Antibody Fv variants against a glutaredoxin-dependent peroxiredoxin

A helix-borne lysine, met by a pair of antibody aspartates, is the landmark of this site on the target, a glutaredoxin-dependent peroxiredoxin from the BOP clade of grasses. Neighboring helical and loop residues make up the rest of the surface. All structures and binding effects described here are computed, and none has been measured.

Target sequence: MERKSSSSGCQGAYTGVCSQSHVPSYKNNIDKLKAKGIDSVICVAVNDPYVLNGWAEKLQAKDAIEFYGDLDGSFHKSLDLEIDLSAALLGRRSHRWSAFVDDGKIKAFNVEKAPSDFKVSGAEVILDQI

Starting Fv: VH: QVQLQESGPGLVKPSETLSLTCTVSGFDIDYYSIHWVRQAPGKGLEWLGVIDVYGKTTYNTPFTSRLTISVDTSKNQFSLKLSSVTAADTAVYYCARADLVLIDHWGQGTLVTVSS VL: EIVLTQSPDFQSVTPKEKVTITCRASQSIGSDLHWYQQKPDQSPKLLIKHATESMSGIPSRFSGSGSGTDFTLTINSLEAEDAATYYCQQWKLLPLTFGQGTKLEIK

This is the structural model for those sequences.
Amino acid sequence: MERKSSSSGCQGAYTGVCSQSHVPSYKNNIDKLKAKGIDSVICVAVNDPYVLNGWAEKLQAKDAIEFYGDLDGSFHKSLDLEIDLSAALLGRRSHRWSAFVDDGKIKAFNVEKAPSDFKVSGAEVILDQI
Amino acid sequence: QVQLQESGPGLVKPSETLSLTCTVSGFDIDYYSIHWVRQAPGKGLEWLGVIDVYGKTTYNTPFTSRLTISVDTSKNQFSLKLSSVTAADTAVYYCARADLVLIDHWGQGTLVTVSS
Amino acid sequence: EIVLTQSPDFQSVTPKEKVTITCRASQSIGSDLHWYQQKPDQSPKLLIKHATESMSGIPSRFSGSGSGTDFTLTINSLEAEDAATYYCQQWKLLPLTFGQGTKLEIK
Repeated sequence: MERKSSSSGCQGAYTGVCSQSHVPSYKNNIDKLKAKGIDSVICVAVNDPYVLNGWAEKLQAKDAIEFYGDLDGSFHKSLDLEIDLSAALLGRRSHRWSAFVDDGKIKAFNVEKAPSDFKVSGAEVILDQI
Repeated sequence: QVQLQESGPGLVKPSETLSLTCTVSGFDIDYYSIHWVRQAPGKGLEWLGVIDVYGKTTYNTPFTSRLTISVDTSKNQFSLKLSSVTAADTAVYYCARADLVLIDHWGQGTLVTVSS
Repeated sequence: EIVLTQSPDFQSVTPKEKVTITCRASQSIGSDLHWYQQKPDQSPKLLIKHATESMSGIPSRFSGSGSGTDFTLTINSLEAEDAATYYCQQWKLLPLTFGQGTKLEIK
């Protein structure tokens, strides 16, 4: 039974901070997260599943992280996490965020102020909140 | 270390095509967009256009008919071509790396003079 | 197109003094305003991102403030190496636009 997750989201596949900082922080801390009782490490992005699969393979993260697509942005919109990145040619995407979820309830929730920021949403911060 | 380096001929004749290359290293080009910006002598910065991680280009309106930006991923090289140049195209040309909506690294720039 | 207007265009400044440079946007851009320093014969260098956030390695004497349409770059105690042209730049909308620049010289 899956009861505890470390869930996160970012601006999308193949973007710089998502690829070189955000996802690696969770990948590199997967053992510590599991040791604190996390059953699933999840990343949600406003992308289609084919793009996410290619991205997960490029990052060598398929073994550690479950990637889910919010194709139309409705999941992130429902959490008030939508951000318009049309100026970056990305359209509507999400803020970078992280959450600790226990039995369906959000116990910790962190949101970055700006798209390029990586200050509160990394695995190291979530580990202190579990 | 993140590096971008522009190269190309420093002198181009009017009506010909200005052609520049930006060679990059120290980062994975799959994750960043590349912008081209120019600066006429003694003047400010003017954005020319961008190529995103998917290879899609967007050009500033005055340049849409004359500008081509492209990439050769096997060589870590980006290219700029500006056709039908005039003296008004004399400038230092920069390539620059961007993460999302933030340009964080610039090349050293290369001066192109358009003169008979 | 979003027009950015800087003030002043030019300022001659004594070392150790406080310098204030303003940038006004023709429409609200939230915090999507960045500051660059360009020294003679060099490329621009990012100083402040998202209006207020200093880049790593930038001296603490540099700070940014503002949101919406009115933004300020402050150098609290000017040093000789700060002689440069400073540009604001927005990326709320394409095309990207820059302010006209503020040139600082040392007296």

Binder residues are labelled HC (heavy chain) or LC (light chain), and unlabelled residues belong to the target. Numbering is sequential along each chain and follows no antibody scheme. Each step applies its swaps to the current lead, the best design up to that point.

1. HC Asp28 to Trp, HC Tyr54 to Asp and LC Trp91 to Phe are made in the starting design. HC Asp28 forms a salt bridge with Lys58, HC Tyr54 grazes Ala13, and LC Trp91 rests on Ala87 and hydrogen-bonds to its backbone. The variant is a poorer predicted binder and is dropped. It cannot be placed reliably on the target, so contacts offer no explanation, although tryptophan cannot keep the salt bridge.

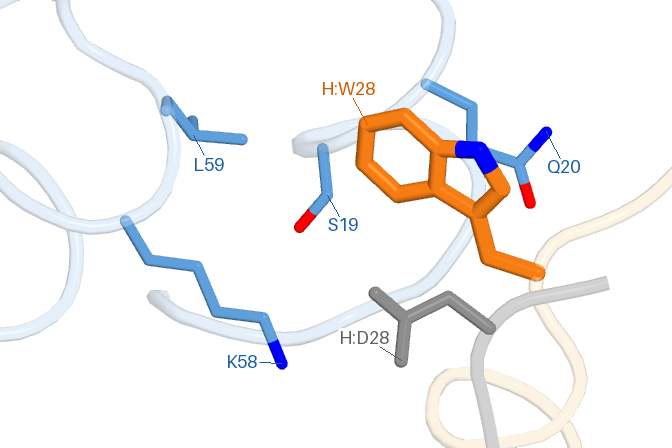
HC Asp28 to Trp near Gln20 and Lys58, with the old side chain gray, the new one orange and target residues blue. Dashes in these pictures mark polar contacts in a single prediction; the discussion ignores those that don't recur across predictions.

2. The swaps are HC Tyr31 to Phe, HC Thr58 to His and LC Leu93 to Gln. HC Tyr31 lies among Tyr14, Ser19, Gln20 and Lys58, with a backbone hydrogen bond to Gly16; HC Thr58 skims Leu89, and LC Leu93 skims Ala87. The result is a far better predicted binder and becomes the current lead. HC Phe31 keeps its predecessor's contacts and adds Leu59, HC His58 settles against Leu89, and LC Gln93 stays peripheral. HC Asp99 also closes in on Gly16 and Val17. Fuller packing probably helps, but no single swap can be credited.

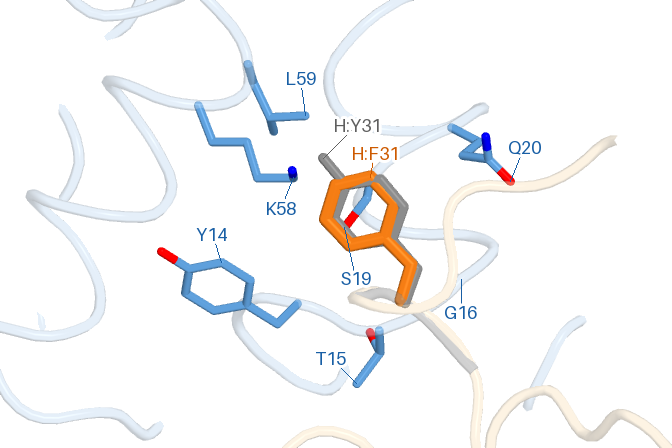
HC Tyr31 to Phe among Tyr14, Ser19, Gln20, Lys58 and Leu59.

3. HC Phe31 to Leu replaces the ring spanning Tyr14 to Leu59, and LC Glu53 to Trp replaces an acid that pairs with Lys119 but lies near Asp117. The pair is predicted to destabilize the complex greatly and is not kept. HC Leu31 misses Lys58 and Leu59, HC Asp99 loses its hold on Gly16, and LC Trp53 leans on Lys113. The shorter reach and the missing salt bridge may both contribute.

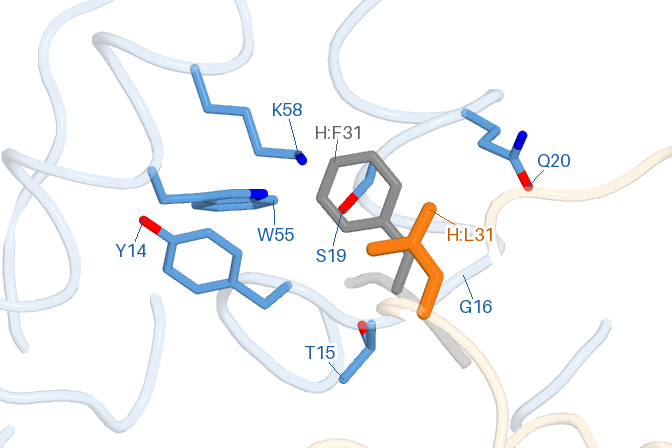
HC Phe31 to Leu beside Tyr14, Gly16, Gln20 and Lys58.

4. HC Tyr54 to Phe comes with LC Trp91 to Tyr. In the current lead, HC Tyr54 touches Tyr14 and hydrogen-bonds to the Ala13 backbone, while LC Trp91 sits against Pro115. The swaps are predicted to be beneficial, and both are carried forward. HC Phe54 retains Tyr14 without the hydrogen bond, LC Tyr91 only brushes Ala87, and LC Leu94 leaves Leu89. These thinner contacts do not explain the gain.

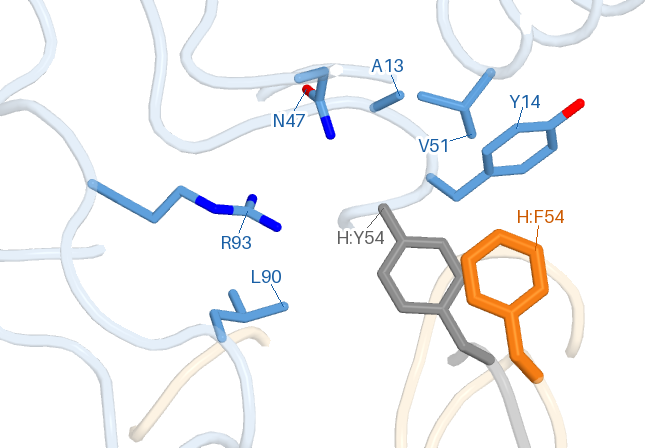
HC Tyr54 to Phe near Ala13, Tyr14, Val51 and Leu90.

5. HC Phe31 to Ser and LC Glu53 to Tyr alter the ring beside Lys58 and Leu59 and the acid paired with Lys119. This is a far poorer predicted binder, so the current lead stands. HC Ser31 hydrogen-bonds to the Tyr14 and Gly16 backbones but loses the ring's packing, and LC Tyr53 meets Lys113. The bond from HC Asp99 to Gly16 also disappears. As in step 3, the new contacts seem unable to replace a ring and a salt bridge.

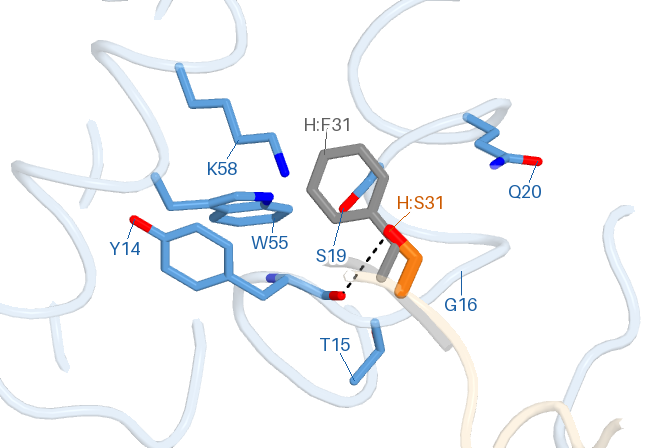
HC Phe31 to Ser beside Tyr14, Gly16 and Ser19.

6. This step combines HC Asp28 to Tyr, HC His58 to Val and LC Leu94 to Glu. The old residues respectively pair with Lys58, lightly touch Leu89 and cover Ala87. The set is predicted to be strongly deleterious and is discarded. No dependable binding geometry emerges to explain this, though removing a salt bridge and putting a charge by a nonpolar loop are both plausible costs.

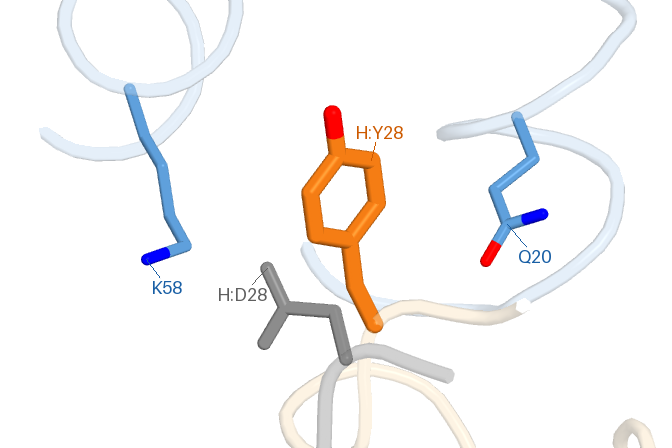
HC Asp28 to Tyr near Gln20 and Lys58.

7. HC Tyr32 to Phe accompanies HC Asp99 to Gln. HC Tyr32 contacts Gly16 and hydrogen-bonds to Gln20, while HC Asp99 bonds to Ser116 and the backbone of Gly16 and Val17. The swaps are predicted to destabilize the complex severely, and neither is kept. HC Phe32 still packs but loses the Gln20 bond, and HC Gln99 no longer bonds to Gly16 or Val17. Precise polar pairing appears to matter along this helix.

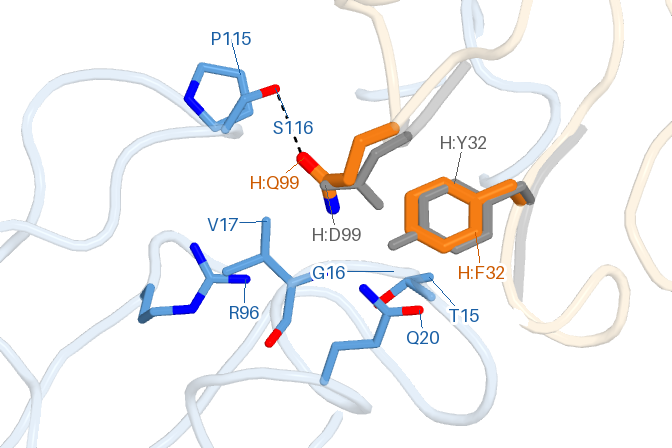
HC Asp99 to Gln and HC Tyr32 to Phe around Gly16, Val17, Gln20 and Ser116.

8. HC Asp30 to Gln changes a residue that lies against Lys58 and forms a salt bridge with it; LC Tyr91 to Ile changes one that grazes Ala87. The variant is a poorer predicted binder and is set aside. HC Gln30 hardly reaches Tyr14 or Lys58, and LC Ile91 remains marginal. HC Phe54 parts from Tyr14, as does HC Val101 from Pro115. The lost charge pair is a likely contributor.

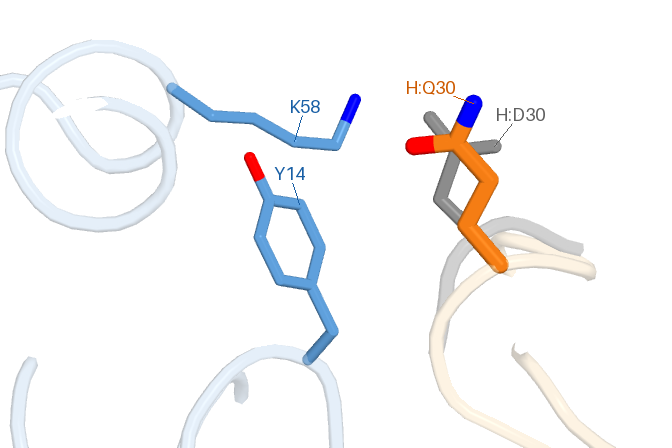
HC Asp30 to Gln near Tyr14 and Lys58.

9. HC Asp30 to Asn and LC Tyr91 to Trp act on the same Lys58 salt bridge and faint Ala87 contact. They are predicted to be strongly deleterious, leaving the current lead unchanged. LC Trp91 rests on Ala87 and bonds to its backbone, but HC Asn30 scarcely meets Lys58, and HC packing against Tyr14 and Leu89 thins. Asparagine has about the shape of aspartate, which suggests that the charge matters, although the larger LC ring may share the blame.

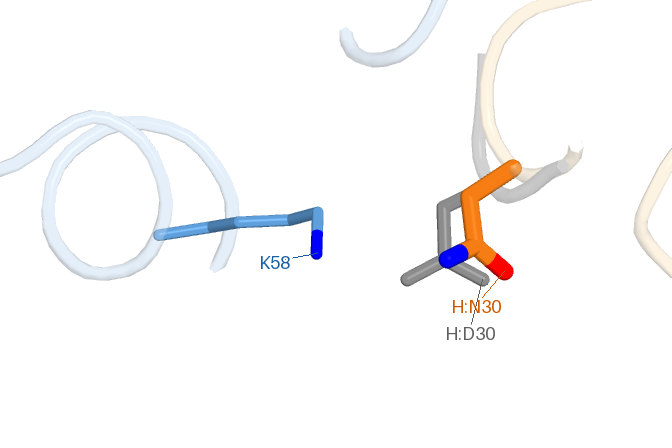
HC Asp30 to Asn beside Lys58.

10. HC Phe31 to Tyr is paired with HC Asp52 to Asn. The ring reaches from Tyr14 to Leu59, and the aspartate lies against Leu89. The combination is predicted to be neutral, and the current lead is retained. HC Tyr31 gives up only Leu59, while HC Asn52 adds hydrogen bonds to the Ala88 and Leu89 backbone. Either both swaps matter little or their effects cancel.

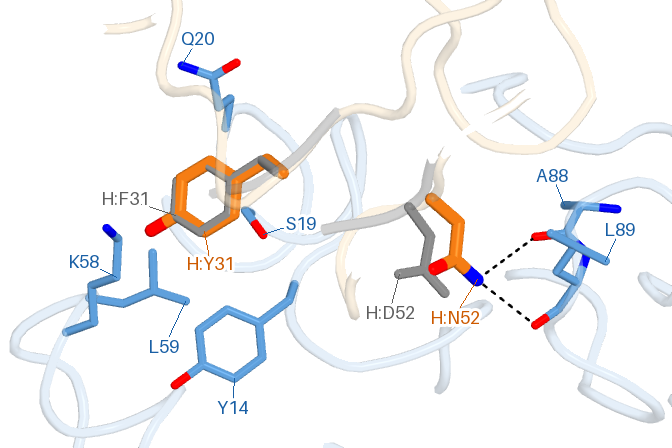
HC Phe31 to Tyr and HC Asp52 to Asn with Tyr14, Leu59, Ala88 and Leu89.

11. The swaps are HC Lys56 to Phe, LC Tyr91 to Val and LC Leu94 to Met. HC Lys56 skims Leu89, LC Tyr91 skims Ala87, and LC Leu94 sits squarely on Ala87. A poorer predicted binder results and is not pursued. LC Met94 spans Ala87 and Leu89, and the other two remain peripheral. However, HC Val50 loses Leu89 and HC Val101 loses Pro115, which may outweigh the added contact.

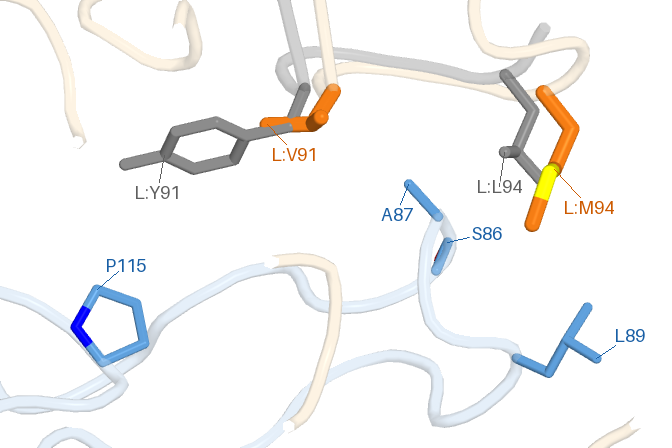
LC Leu94 to Met and LC Tyr91 to Val near Ala87, Leu89 and Pro115.

12. HC Phe31 to His, HC Val50 to Leu and HC Leu100 to Val are made together. Beforehand, the ring reaches Leu59, HC Val50 touches Leu89, and HC Leu100 nestles among Gln11, Thr15, Leu85 and Pro115. The trio is predicted to destabilize the complex greatly and is dropped. HC His31 gains hydrogen bonds to Ser19 and the Tyr14 backbone but misses Leu59. HC Leu50 keeps Leu89, and HC Val100 trades Gln11 and Pro115 for Leu90. The added bonds apparently do not repay the altered packing.

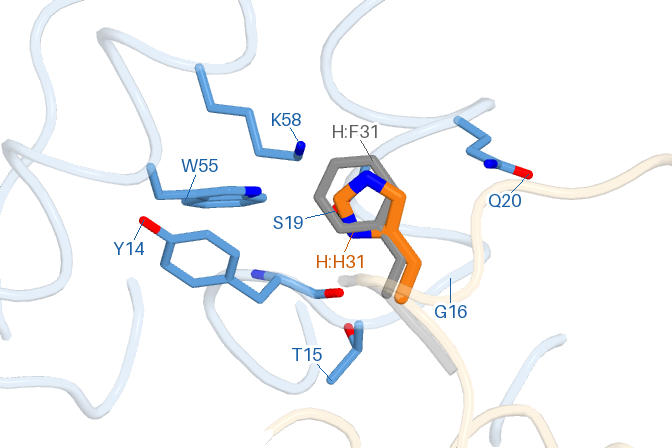
HC Phe31 to His among Tyr14, Ser19, Gln20 and Lys58.

13. HC Asp28 to Glu lengthens a salt-bridge partner of Lys58, and HC His58 to Phe replaces a ring at the fringe of Leu89. The swaps are predicted to be deleterious and are not kept. The salt bridge survives, and both HC Phe58 and LC Leu94 now press against Leu89, so the contacts do not account for the decline.

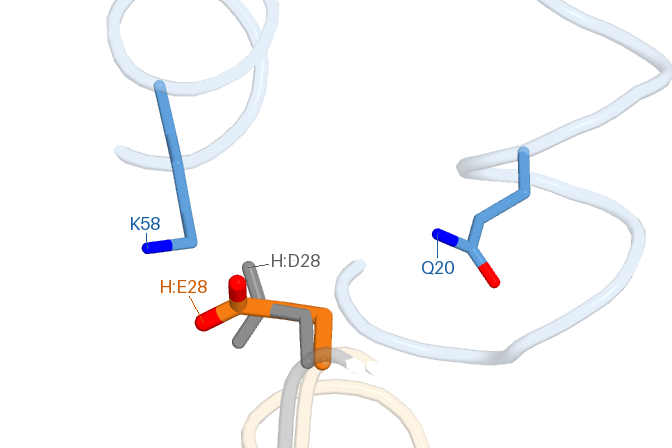
HC Asp28 to Glu near Gln20 and Lys58.

14. HC Tyr32 to His, HC His58 to Tyr and LC Leu94 to Val alter residues that respectively cover Gly16 and Gln20, brush Leu89 and touch Ala87. The variant is a poorer predicted binder, and the current lead stays. HC His32 keeps the Gln20 hydrogen bond without the packing. HC Tyr58 meets Leu89 as HC Asp52 loses it, and LC Val94 holds Ala87. Taken with step 7, this hints that HC Tyr32 contributes through both ring and hydroxyl.

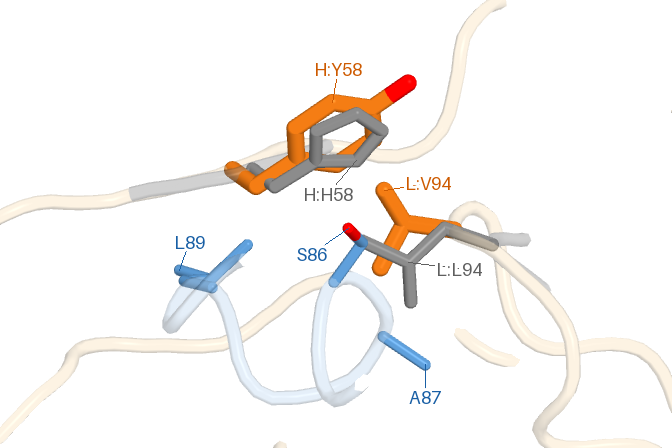
LC Leu94 to Val and HC His58 to Tyr beside Ser86, Ala87 and Leu89.

15. This step makes HC Phe31 to Glu, HC Asp99 to Thr and HC Val101 to Tyr. The ring spans Tyr14 to Leu59, the aspartate bonds to Gly16, Val17 and Ser116, and the valine touches Ala87 and Pro115. The set is predicted to be strongly deleterious and is discarded. The modelled placement is too uncertain to read contacts from, perhaps because several central positions change size or polarity at once.

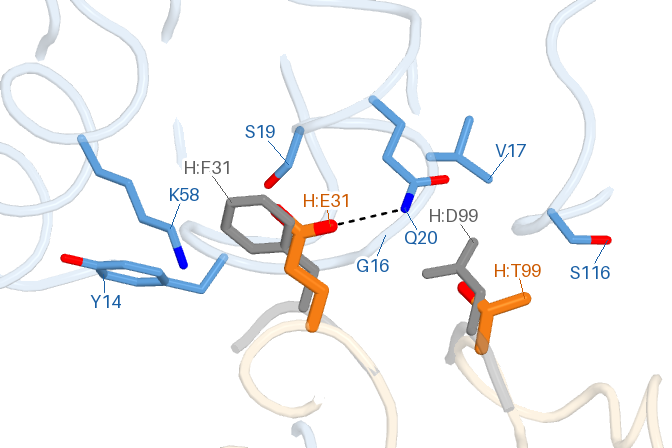
HC Phe31 to Glu and HC Asp99 to Thr around Tyr14, Gly16, Val17, Lys58 and Ser116.

16. HC Asp28 to Ser, HC Phe31 to Tyr and LC Asp32 to Glu change a Lys58 partner, the ring touching Leu59 and a residue with no consistent target contact. They are predicted to destabilize the complex and are not carried forward. HC Ser28 merely grazes Gln20, HC Tyr31 loses Leu59, and LC Glu32 remains unengaged. Since HC Tyr31 is tolerated in step 10, albeit with a different partner swap, the missing salt bridge is the likelier cause.

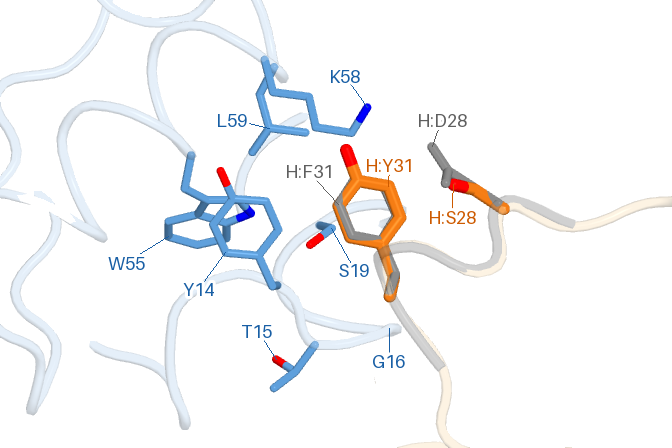
HC Phe31 to Tyr and HC Asp28 to Ser near Tyr14, Ser19, Lys58 and Leu59.

17. HC Asp30 to Asn is combined with HC Thr57 to Ile. The aspartate pairs with Lys58, and the threonine skims Leu89. This is a far poorer predicted binder and is not kept. HC Asn30 loses the salt bridge, while HC Ile57 stays marginal and HC Lys56 gains contact with Leu89. Agreement with steps 8 and 9 points to the lost charge.

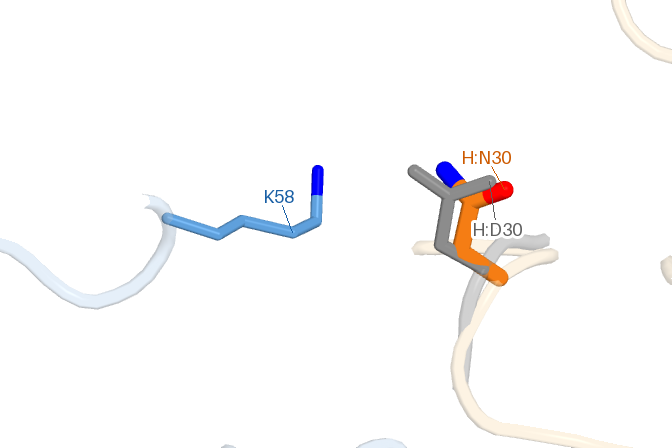
HC Asp30 to Asn next to Lys58.

The best design overall comes from step 4 and is a far better predicted binder than the start, with a confidently modelled interface. It carries HC Tyr31 to Phe, HC Thr58 to His and LC Leu93 to Gln from step 2, plus HC Tyr54 to Phe and LC Trp91 to Tyr.

Final Fv: VH: QVQLQESGPGLVKPSETLSLTCTVSGFDIDFYSIHWVRQAPGKGLEWLGVIDVFGKTHYNTPFTSRLTISVDTSKNQFSLKLSSVTAADTAVYYCARADLVLIDHWGQGTLVTVSS VL: EIVLTQSPDFQSVTPKEKVTITCRASQSIGSDLHWYQQKPDQSPKLLIKHATESMSGIPSRFSGSGSGTDFTLTINSLEAEDAATYYCQQYKQLPLTFGQGTKLEIK

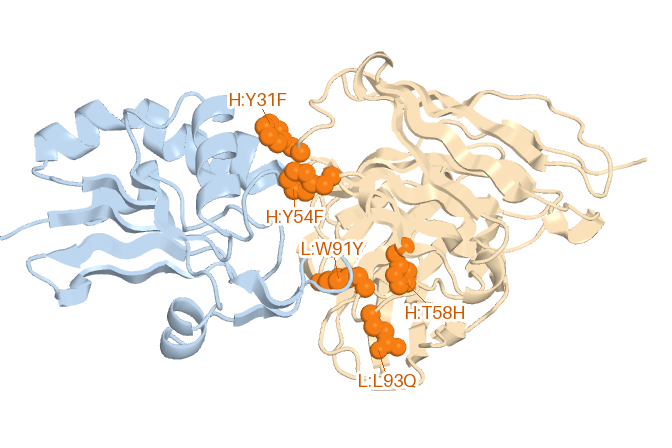
The whole final complex, with the target pale blue, the binder pale orange and side chains that differ from the start as orange spheres.

The predictions favor an interface carried mainly by the HC, though swaps always come in groups and each positional preference is an inference. Lys58 is best met by aspartates at HC 28 and HC 30. HC 31 calls for a large aromatic ring: phenylalanine reaches Leu59, and tyrosine can be tolerated. HC Tyr32 supplies packing and a hydrogen bond at Gln20, and the short carboxylate of HC Asp99 suits the backbone of Gly16 and Val17.

Around these positions, the predictions favor nonpolar contact from HC Phe54 to Tyr14, from HC Leu100 and HC Val101 to Pro115, from HC Val50 to Leu89 and from LC Leu94 to Ala87. The best design also keeps LC Lys49 paired with Asp117 and LC Glu53 with Lys119. The changes to avoid are neutralizing either Lys58 partner, placing a smaller or charged residue at HC 31, and replacing HC Tyr32 or HC Asp99. Further bulk against Leu89 brings no predicted gain over the best design in the combinations tried.